Student: An aspartate sits in a loop of this target, ringed by side chains from a nanobody. The target is a response regulator receiver protein from Syntrophobacteraceae, possibly just one domain of it.

The target sequence is: MEAEIPCNVFVVDDDASIRKALKRLLRANGYHVVTFDCAEAFLHSDCVRVGACLVLDIRLPGISGLDLYDRLVSLNVFNPVIFMTAHDSPQWLAEAARACAVAYLRKPFDQQQLLDAIHLACGRRQASNGGSAPKE

The starting nanobody is: QVQLQESGGGLVQPGGSLRLSCAASGSLFRNDWMGWYRQTPGNQRELVATIYPGGETVYADSLKGRFTISRENAENTVYLQMNSLKPEDTAIYYCKYSAIDRDEGLLEYWGQGTQVTVSS

Predicted starting complex, target first:
């Protein structure tokens, strides 16, 4: 039996209320979700090389969400990324654009904005993994 | 519930080879991966090798080409081929089964361990 492998979503945010809310939302929408309270916990986990969509808070204690992205690139991990932020700043926006993030969501964001971004990210990942039959 | 059955450990001379196997059974998950870890007394378990969904393999740097992980999906069995064994490879080797489930999140199961002893 061949079934679609569900899209994994890994959330890194130091706010427990946000982790709980996103876990409930994303699981209710059929995603397989794992949350982490800091970048270091994610980096030391067995999940780093698992294909997934990453939802990263930019402001984290210790390693920031943008620093985490840079570290993943140095490890040759290229999972699609959605950044979350409470504040816009020119430096953050420029770095997020350089990272080629799928989306850049300012908190508080509409639940549908996040779901749409994750759907796009999962589609981008699936096309990358299985795109062996080009359209003529 | 996932159950893991390890085999293939034992006593071997330096330079020798062993092949460990770990069969997963029970209520397995679609979104899973398997690996091998090892532990000496007084130390934390350390990664030996993991084989991820899609077949990507990762090895601890210290093993550099001596060990090979593979997985037979039809049998839900992971193998560790260990070549050029050294006394420092003496440890208990543990199979790990990992999965991500929609409702329970990250799940990890460990085997009981199999002893590998390399002595002259």
């Amino acid at each position: 039996m061949e079934a679609e492998i569900p899209c994994n979503v890994f959330v890194v945010d130091d706010d427990a209320s946000i982790r709980k809310a996103l876990k409930r939302l994303l699981r209710a929408n059929g995603y397989h979700v794992v949350t982490f309270d800091c970048a270091e916990a994610f980096l030391h986990s067995d999940c780093v090389r698992v294909g997934a969509c990453l939802v990263l808070d930019i402001r984290l204690p210790g390693i920031s969400g943008l620093d985490l992205y840079d570290r993943l690139v140095s490890l040759n991990v290229f999972n699609p990324v959605i950044f979350m932020t409470a504040h816009d700043s020119p430096q953050w926006l420029a770095e997020a654009a350089r990272a080629c993030a799928v989306a850049y969501l300012r908190k508080p964001f509409d639940q549908q904005q996040l779901l749409d971004a994750i759907h796009l990210a999962c589609g981008r990942r699936q096309a990358s993994n299985g795109g062996s039959a080009p359209k003529e | 519930q996932v159950q893991l059955q390890e085999s293939g450990g034992g006593l071997v001379q330096p330079g020798g080879s062993l092949r460990l196997s770990c069969a997963a059974s029970g209520s397995l998950f679609r979104n899973d991966w398997m690996g091998w870890y090892r532990q000496t007394p007084g130390n934390q378990r350390e990664l030996v090798a993991t084989i991820y969904p899609g077949g990507e393999t990762v090895y601890a740097d210290s093993l550099k080409g001596r060990f090979t992980i593979s997985r037979e999906n039809a049998e839900n069995t992971v193998y560790l081929q260990m070549n050029s064994l050294k006394p420092e490879d003496t440890a208990i080797y543990y199979c790990k089964y990992s999965a991500i489930d929609r409702d329970e999140g990250l799940l990890e199961y460990w085997g009981q361990g199999t002893q590998v002893t390399v002595s002259s």

How do they meet?

Tutor: All structures and binding effects here are computed, with no experimental measurement behind them. Numbering each chain sequentially, your aspartate is target D46. It hydrogen-bonds with binder W33, Y52 and S98, forms a salt bridge with K96, and lies near the like-charged E108. The binder's CDR2 loop meets target R49, while CDR3 reaches across target strand residues N8, F10, H32 and V34.

Student: Binder E56 forms a salt bridge with target R49, and binder D103 grazes target R27. Is E56I/D103E tolerated without loss of affinity?

Tutor: No, predicted affinity falls sharply. The variant has no reliable placement on the target, so contacts cannot show which substitution is responsible. The starting design remains the parent sequence, the one the next trial builds on.

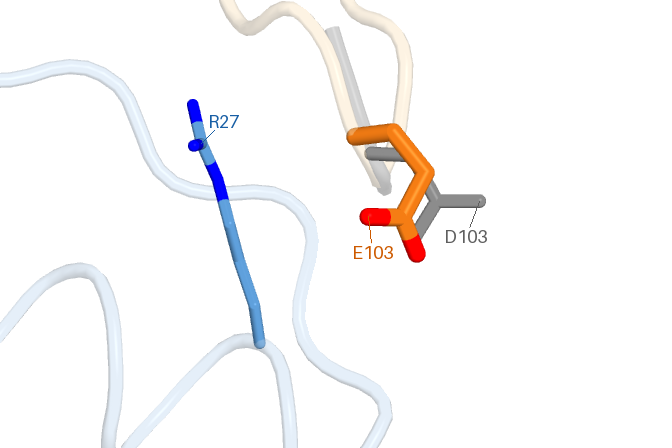
D103E beside target R27, with the old side chain gray, the new one orange and target residues blue. Each close-up shows one of several predicted models, with close polar atoms joined by dashes; a bond that most other predictions lack is treated as absent in the text.

Student: Binder I100 rests against those four strand residues, and binder R102 lies on target G30 and H32, its backbone hydrogen-bonded to target R27. Does I100L/R102F damage binding?

Tutor: It does; predicted binding suffers badly, and no dependable complex emerges. Leucine's different branching may fit the strands poorly, or phenylalanine may be too rigid to replace arginine.

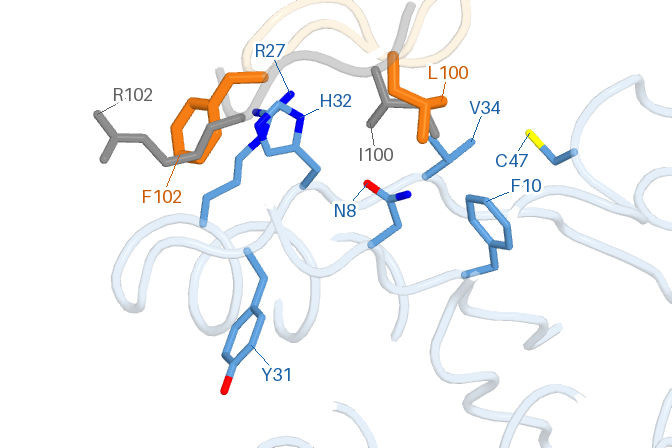
I100L/R102F with target N8, F10, R27, H32 and V34.

Student: Returning to the binder's contacts with target R49 and R27, how does E56L/D103E stack up against the parent sequence?

Tutor: Far behind it in predicted binding, with its position unresolved. Both trials containing D103E also alter binder E56, so the longer acid is a suspect without being isolated.

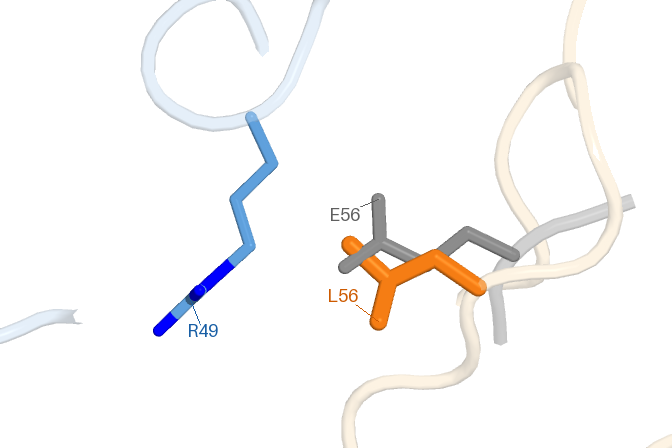
E56L beside target R49.

Student: Binder R30 brushes target A3, and binder K96 pairs with target D46. How does binding shift, if at all, with R30K/K96R?

Tutor: It shifts downward in the prediction, and the new contacts are uncertain. Both substitutions keep their charge, so shape may matter: arginine's broad tip could crowd the groups around target D46.

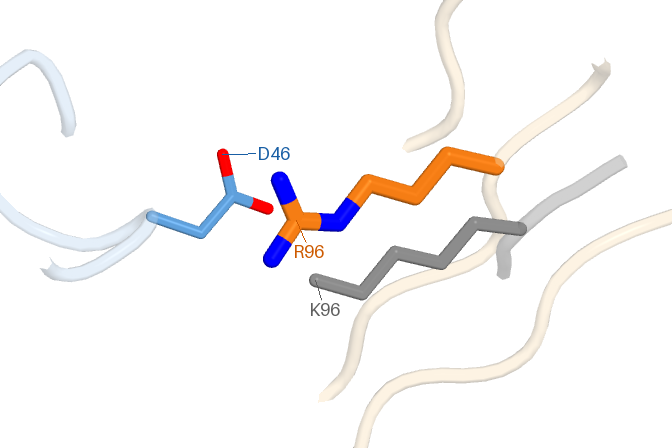
K96R beside target D46.

Student: Binder Y52 hydrogen-bonds to target D46 and leans on R49 and V50, while binder R102 meets target R27, G30 and H32. Is Y52W/R102Q a better binder, a worse one, or equivalent?

Tutor: A much worse binder, as modelled, with no settled way of docking. Tryptophan is bulkier and lacks tyrosine's hydroxyl, which could disturb the fit at target D46, though R102Q may contribute.

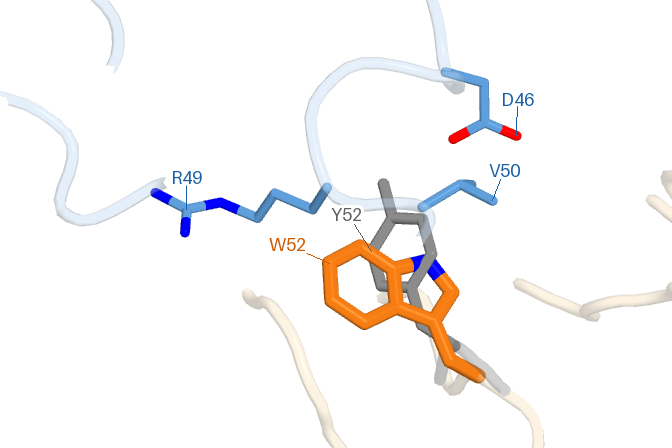
Y52W laid onto the parent sequence's pose, with target D46, R49 and V50.

Student: Binder D32 has no steady target contact, and binder L106 sits against target V34 and C47. Will D32N/L106Y let the binder engage more strongly?

Tutor: Yes, more strongly by prediction, and this becomes the parent sequence. Y106 keeps leucine's contacts and also touches and hydrogen-bonds to target D46. Binder N31 gains a hydrogen bond to target H32, binder W33 reaches target C47, and binder E108 no longer sits close to target D46. Tyrosine plausibly suits a greasy patch bordering an acid, but removing a negative charge through D32N may help too.

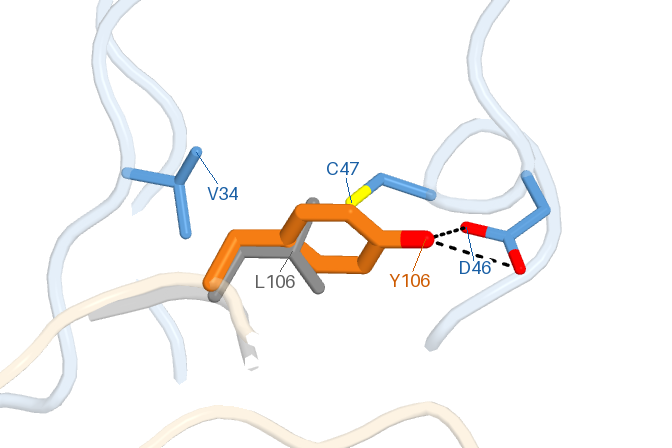
L106Y with target V34, D46 and C47.

Student: Binder R102 still meets target R27, G30 and H32, and binder G105 skims target R27 and V33. Is R102E/G105F tolerated without loss of affinity?

Tutor: No, much of the predicted affinity is lost, along with any clear bound arrangement. A large ring in place of glycine could crowd the target or restrict CDR3's backbone, and the charge reversal may have its own cost.

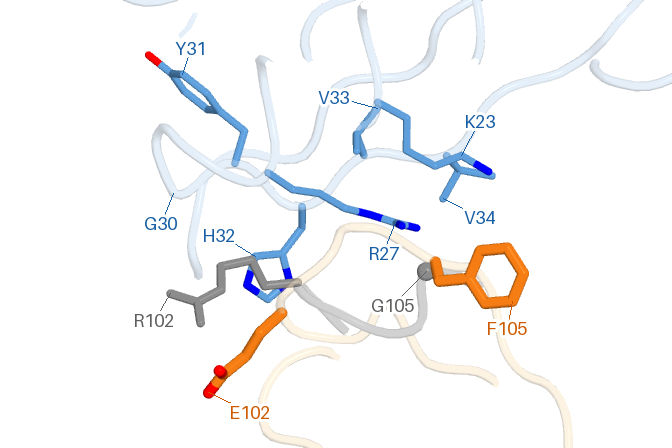
R102E/G105F laid onto the parent sequence's pose, with target R27, G30, H32 and V33.

Student: Binder R30 lightly touches target E2, A3 and I5. Binder W33 hydrogen-bonds to target D46 and covers D46, C47 and V50. Does R30S/W33F damage binding?

Tutor: It does; computed binding suffers severely, and the geometry is unreliable. I suspect W33F, because phenylalanine is smaller and lacks the ring NH that can donate a hydrogen bond, but R30S cannot be cleared.

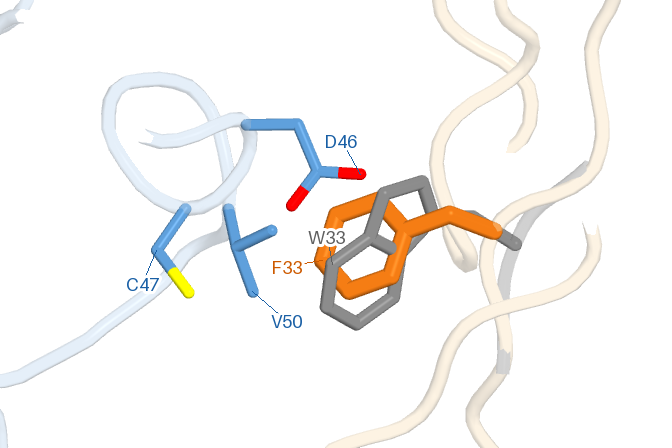
W33F laid onto the parent sequence's pose, with target D46, C47 and V50.

Student: Binder Y52 now bonds to the backbone of target D46 and still touches R49 and V50, while binder R102 keeps its contacts around target H32. How does Y52W/R102T compare with the parent sequence?

Tutor: It is predicted to fall far behind, without a trustworthy placement. Tryptophan may again be too large, but both Y52W trials also replace R102, so the cause stays open.

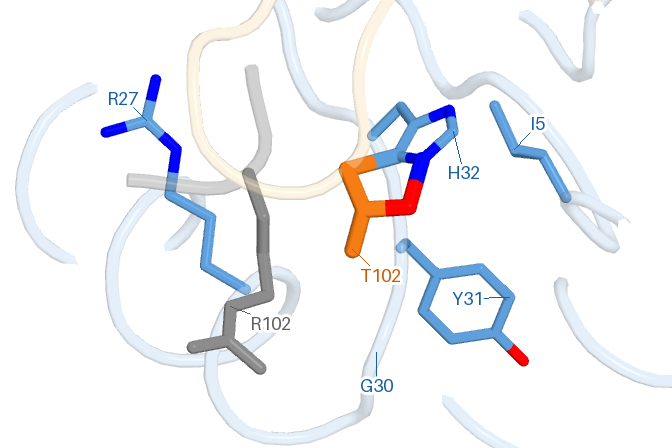
R102T with target R27, G30, Y31 and H32.

Student: Binder I100 lies on target F10, H32 and V34, and binder Y106 on target V34, D46 and C47. Which way, if any, does binding move with I100Y/Y106K?

Tutor: Steeply downward in the prediction, leaving no contacts to trust. Tyrosine may overfill isoleucine's place, and lysine, although opposite in charge to target D46, offers no flat ring for packing.

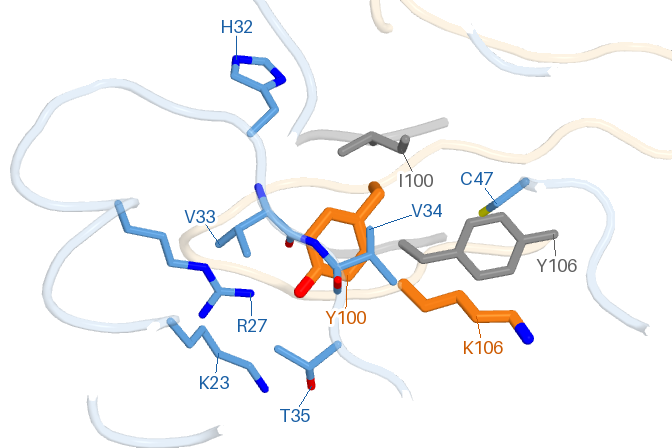
I100Y/Y106K laid onto the parent sequence's pose, with target H32, V33, V34 and C47.

Student: Binder P53 makes no lasting target contact, and binder V58 rests against target R49. Is P53A/V58D better, worse, or equivalent?

Tutor: A better binder by prediction, and both substitutions join the parent sequence. D58 still lies against target R49 and adds a salt bridge to it. That charge pairing is the likeliest explanation, although A53, which stays off the target, might change how CDR2 flexes.

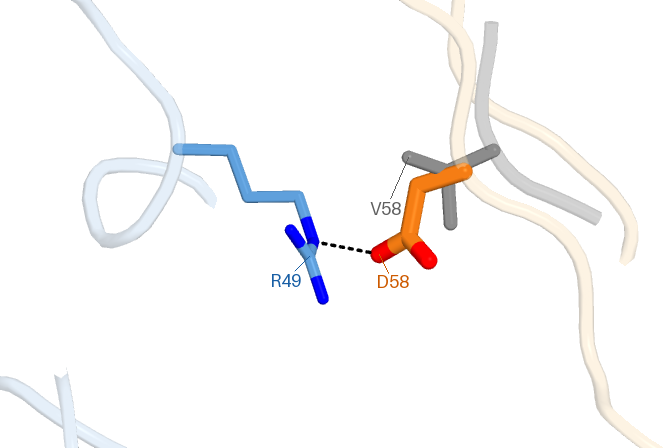
V58D beside target R49.

Student: Binder I100 contacts target N8, F10, H32 and V34, while binder Y106 spans target V34, D46 and C47. Will I100S/Y106I make the binder hold more strongly?

Tutor: No, far less strongly as modelled, with no well-defined complex. Serine probably leaves the strand surface poorly covered, and isoleucine cannot supply tyrosine's hydrogen bond to target D46.

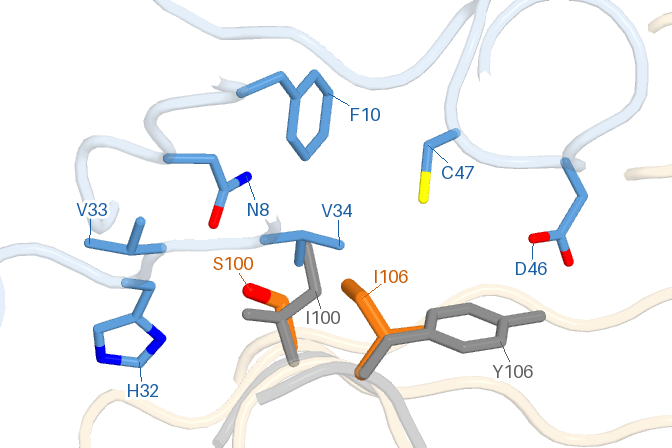
I100S/Y106I laid onto the parent sequence's pose, with target F10, H32, V34, D46 and C47.

Student: Binder I100 has those same contacts, and binder D103 now makes a backbone hydrogen bond to target R27. Is I100L/D103Q tolerated?

Tutor: No, expected affinity drops a long way, and the docking is uncertain. Another setback with leucine suggests that the strands need isoleucine's shape as well as its greasiness. Still, losing binder D103's charge near target R27 could also matter.

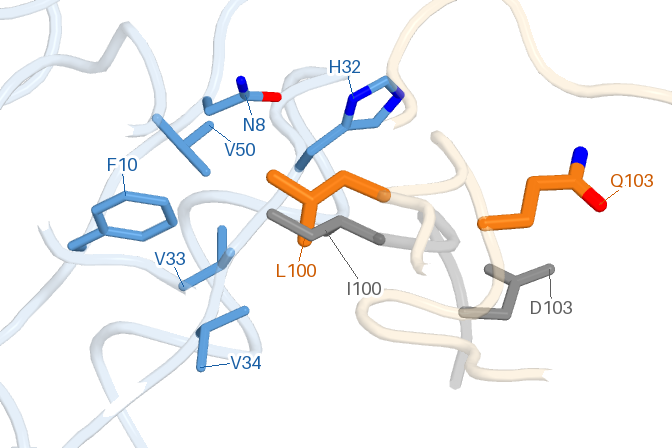
I100L/D103Q with target N8, F10, H32 and V34.

Student: Binder E56 still pairs with target R49, and binder R102 meets target R27, G30 and H32. Does E56R/R102V harm binding?

Tutor: It does; predicted binding suffers. R56 trades the salt bridge for a hydrogen bond to target R49's backbone. V102 keeps the backbone bond to target R27 and the contact with H32, but loses G30. Binder N31 gains packing against target H32, while binder W33 loses target C47 and binder Y52 loses its bond to target D46's backbone. Placing arginine near arginine may unsettle this region, though valine could share the blame.

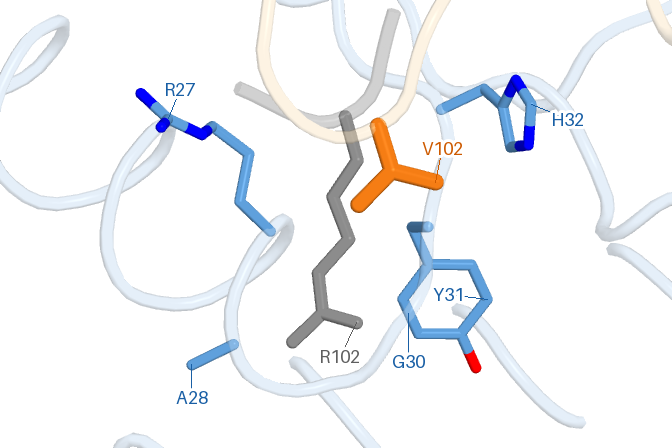
R102V with target R27, G30, Y31 and H32.

Student: Binder F29 has no stable contact with the target, and binder E56 has its salt bridge to target R49. How does F29S/E56I stack up against the parent sequence?

Tutor: Ahead of it in predicted binding, so both are kept. Neither new residue touches the target steadily, and the contacts don't explain the gain. The E56 salt bridge appears dispensable here, perhaps because binder D58 now pairs with target R49. The earlier E56I/D103E result could therefore reflect either D103E or the different parent sequence.

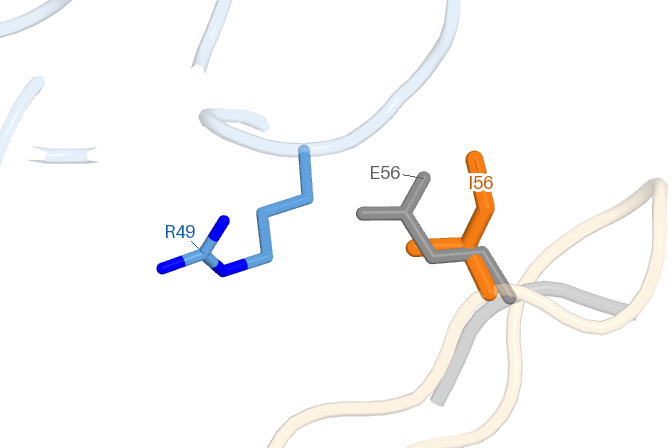
E56I beside target R49.

Student: Which design comes out best overall?

Tutor: The one carrying F29S/D32N/P53A/E56I/V58D/L106Y. It is predicted to bind far better than the start, and its interface is modelled with confidence.

Its sequence is: QVQLQESGGGLVQPGGSLRLSCAASGSLSRNNWMGWYRQTPGNQRELVATIYAGGITDYADSLKGRFTISRENAENTVYLQMNSLKPEDTAIYYCKYSAIDRDEGYLEYWGQGTQVTVSS

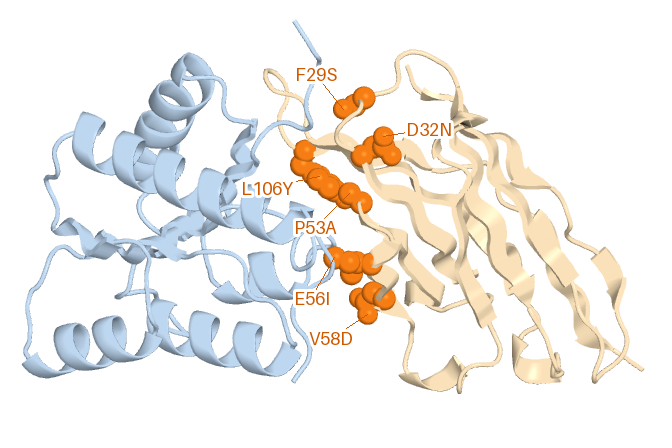
The whole final complex, with the target pale blue, the binder pale orange and the side chains that differ from the start as orange spheres.

Student: What does this target want from a binder?

Tutor: The predictions favor surrounding target D46 with hydrogen-bond donors and a positive charge: binder W33, Y52, S98, Y106 and K96. The aromatic rings also cover target V34, C47, R49 and V50. Target R49 suits an acid at binder position 58, with which position 56 need not be acidic. On the strands, the favored arrangement has branched, hydrophobic binder I100 against target F10, H32 and V34, and polar binder N31 bonding to target N8 and H32. Binder R102 lies on target H32 and holds target R27 through its backbone.

The predictions argue against resizing the rings at binder positions 33 and 52, removing the one at 106, adding bulk at 105, or replacing K96, I100, R102 or D103, even where the swap looks conservative. Every substitution comes paired with another, so each of these preferences remains an inference.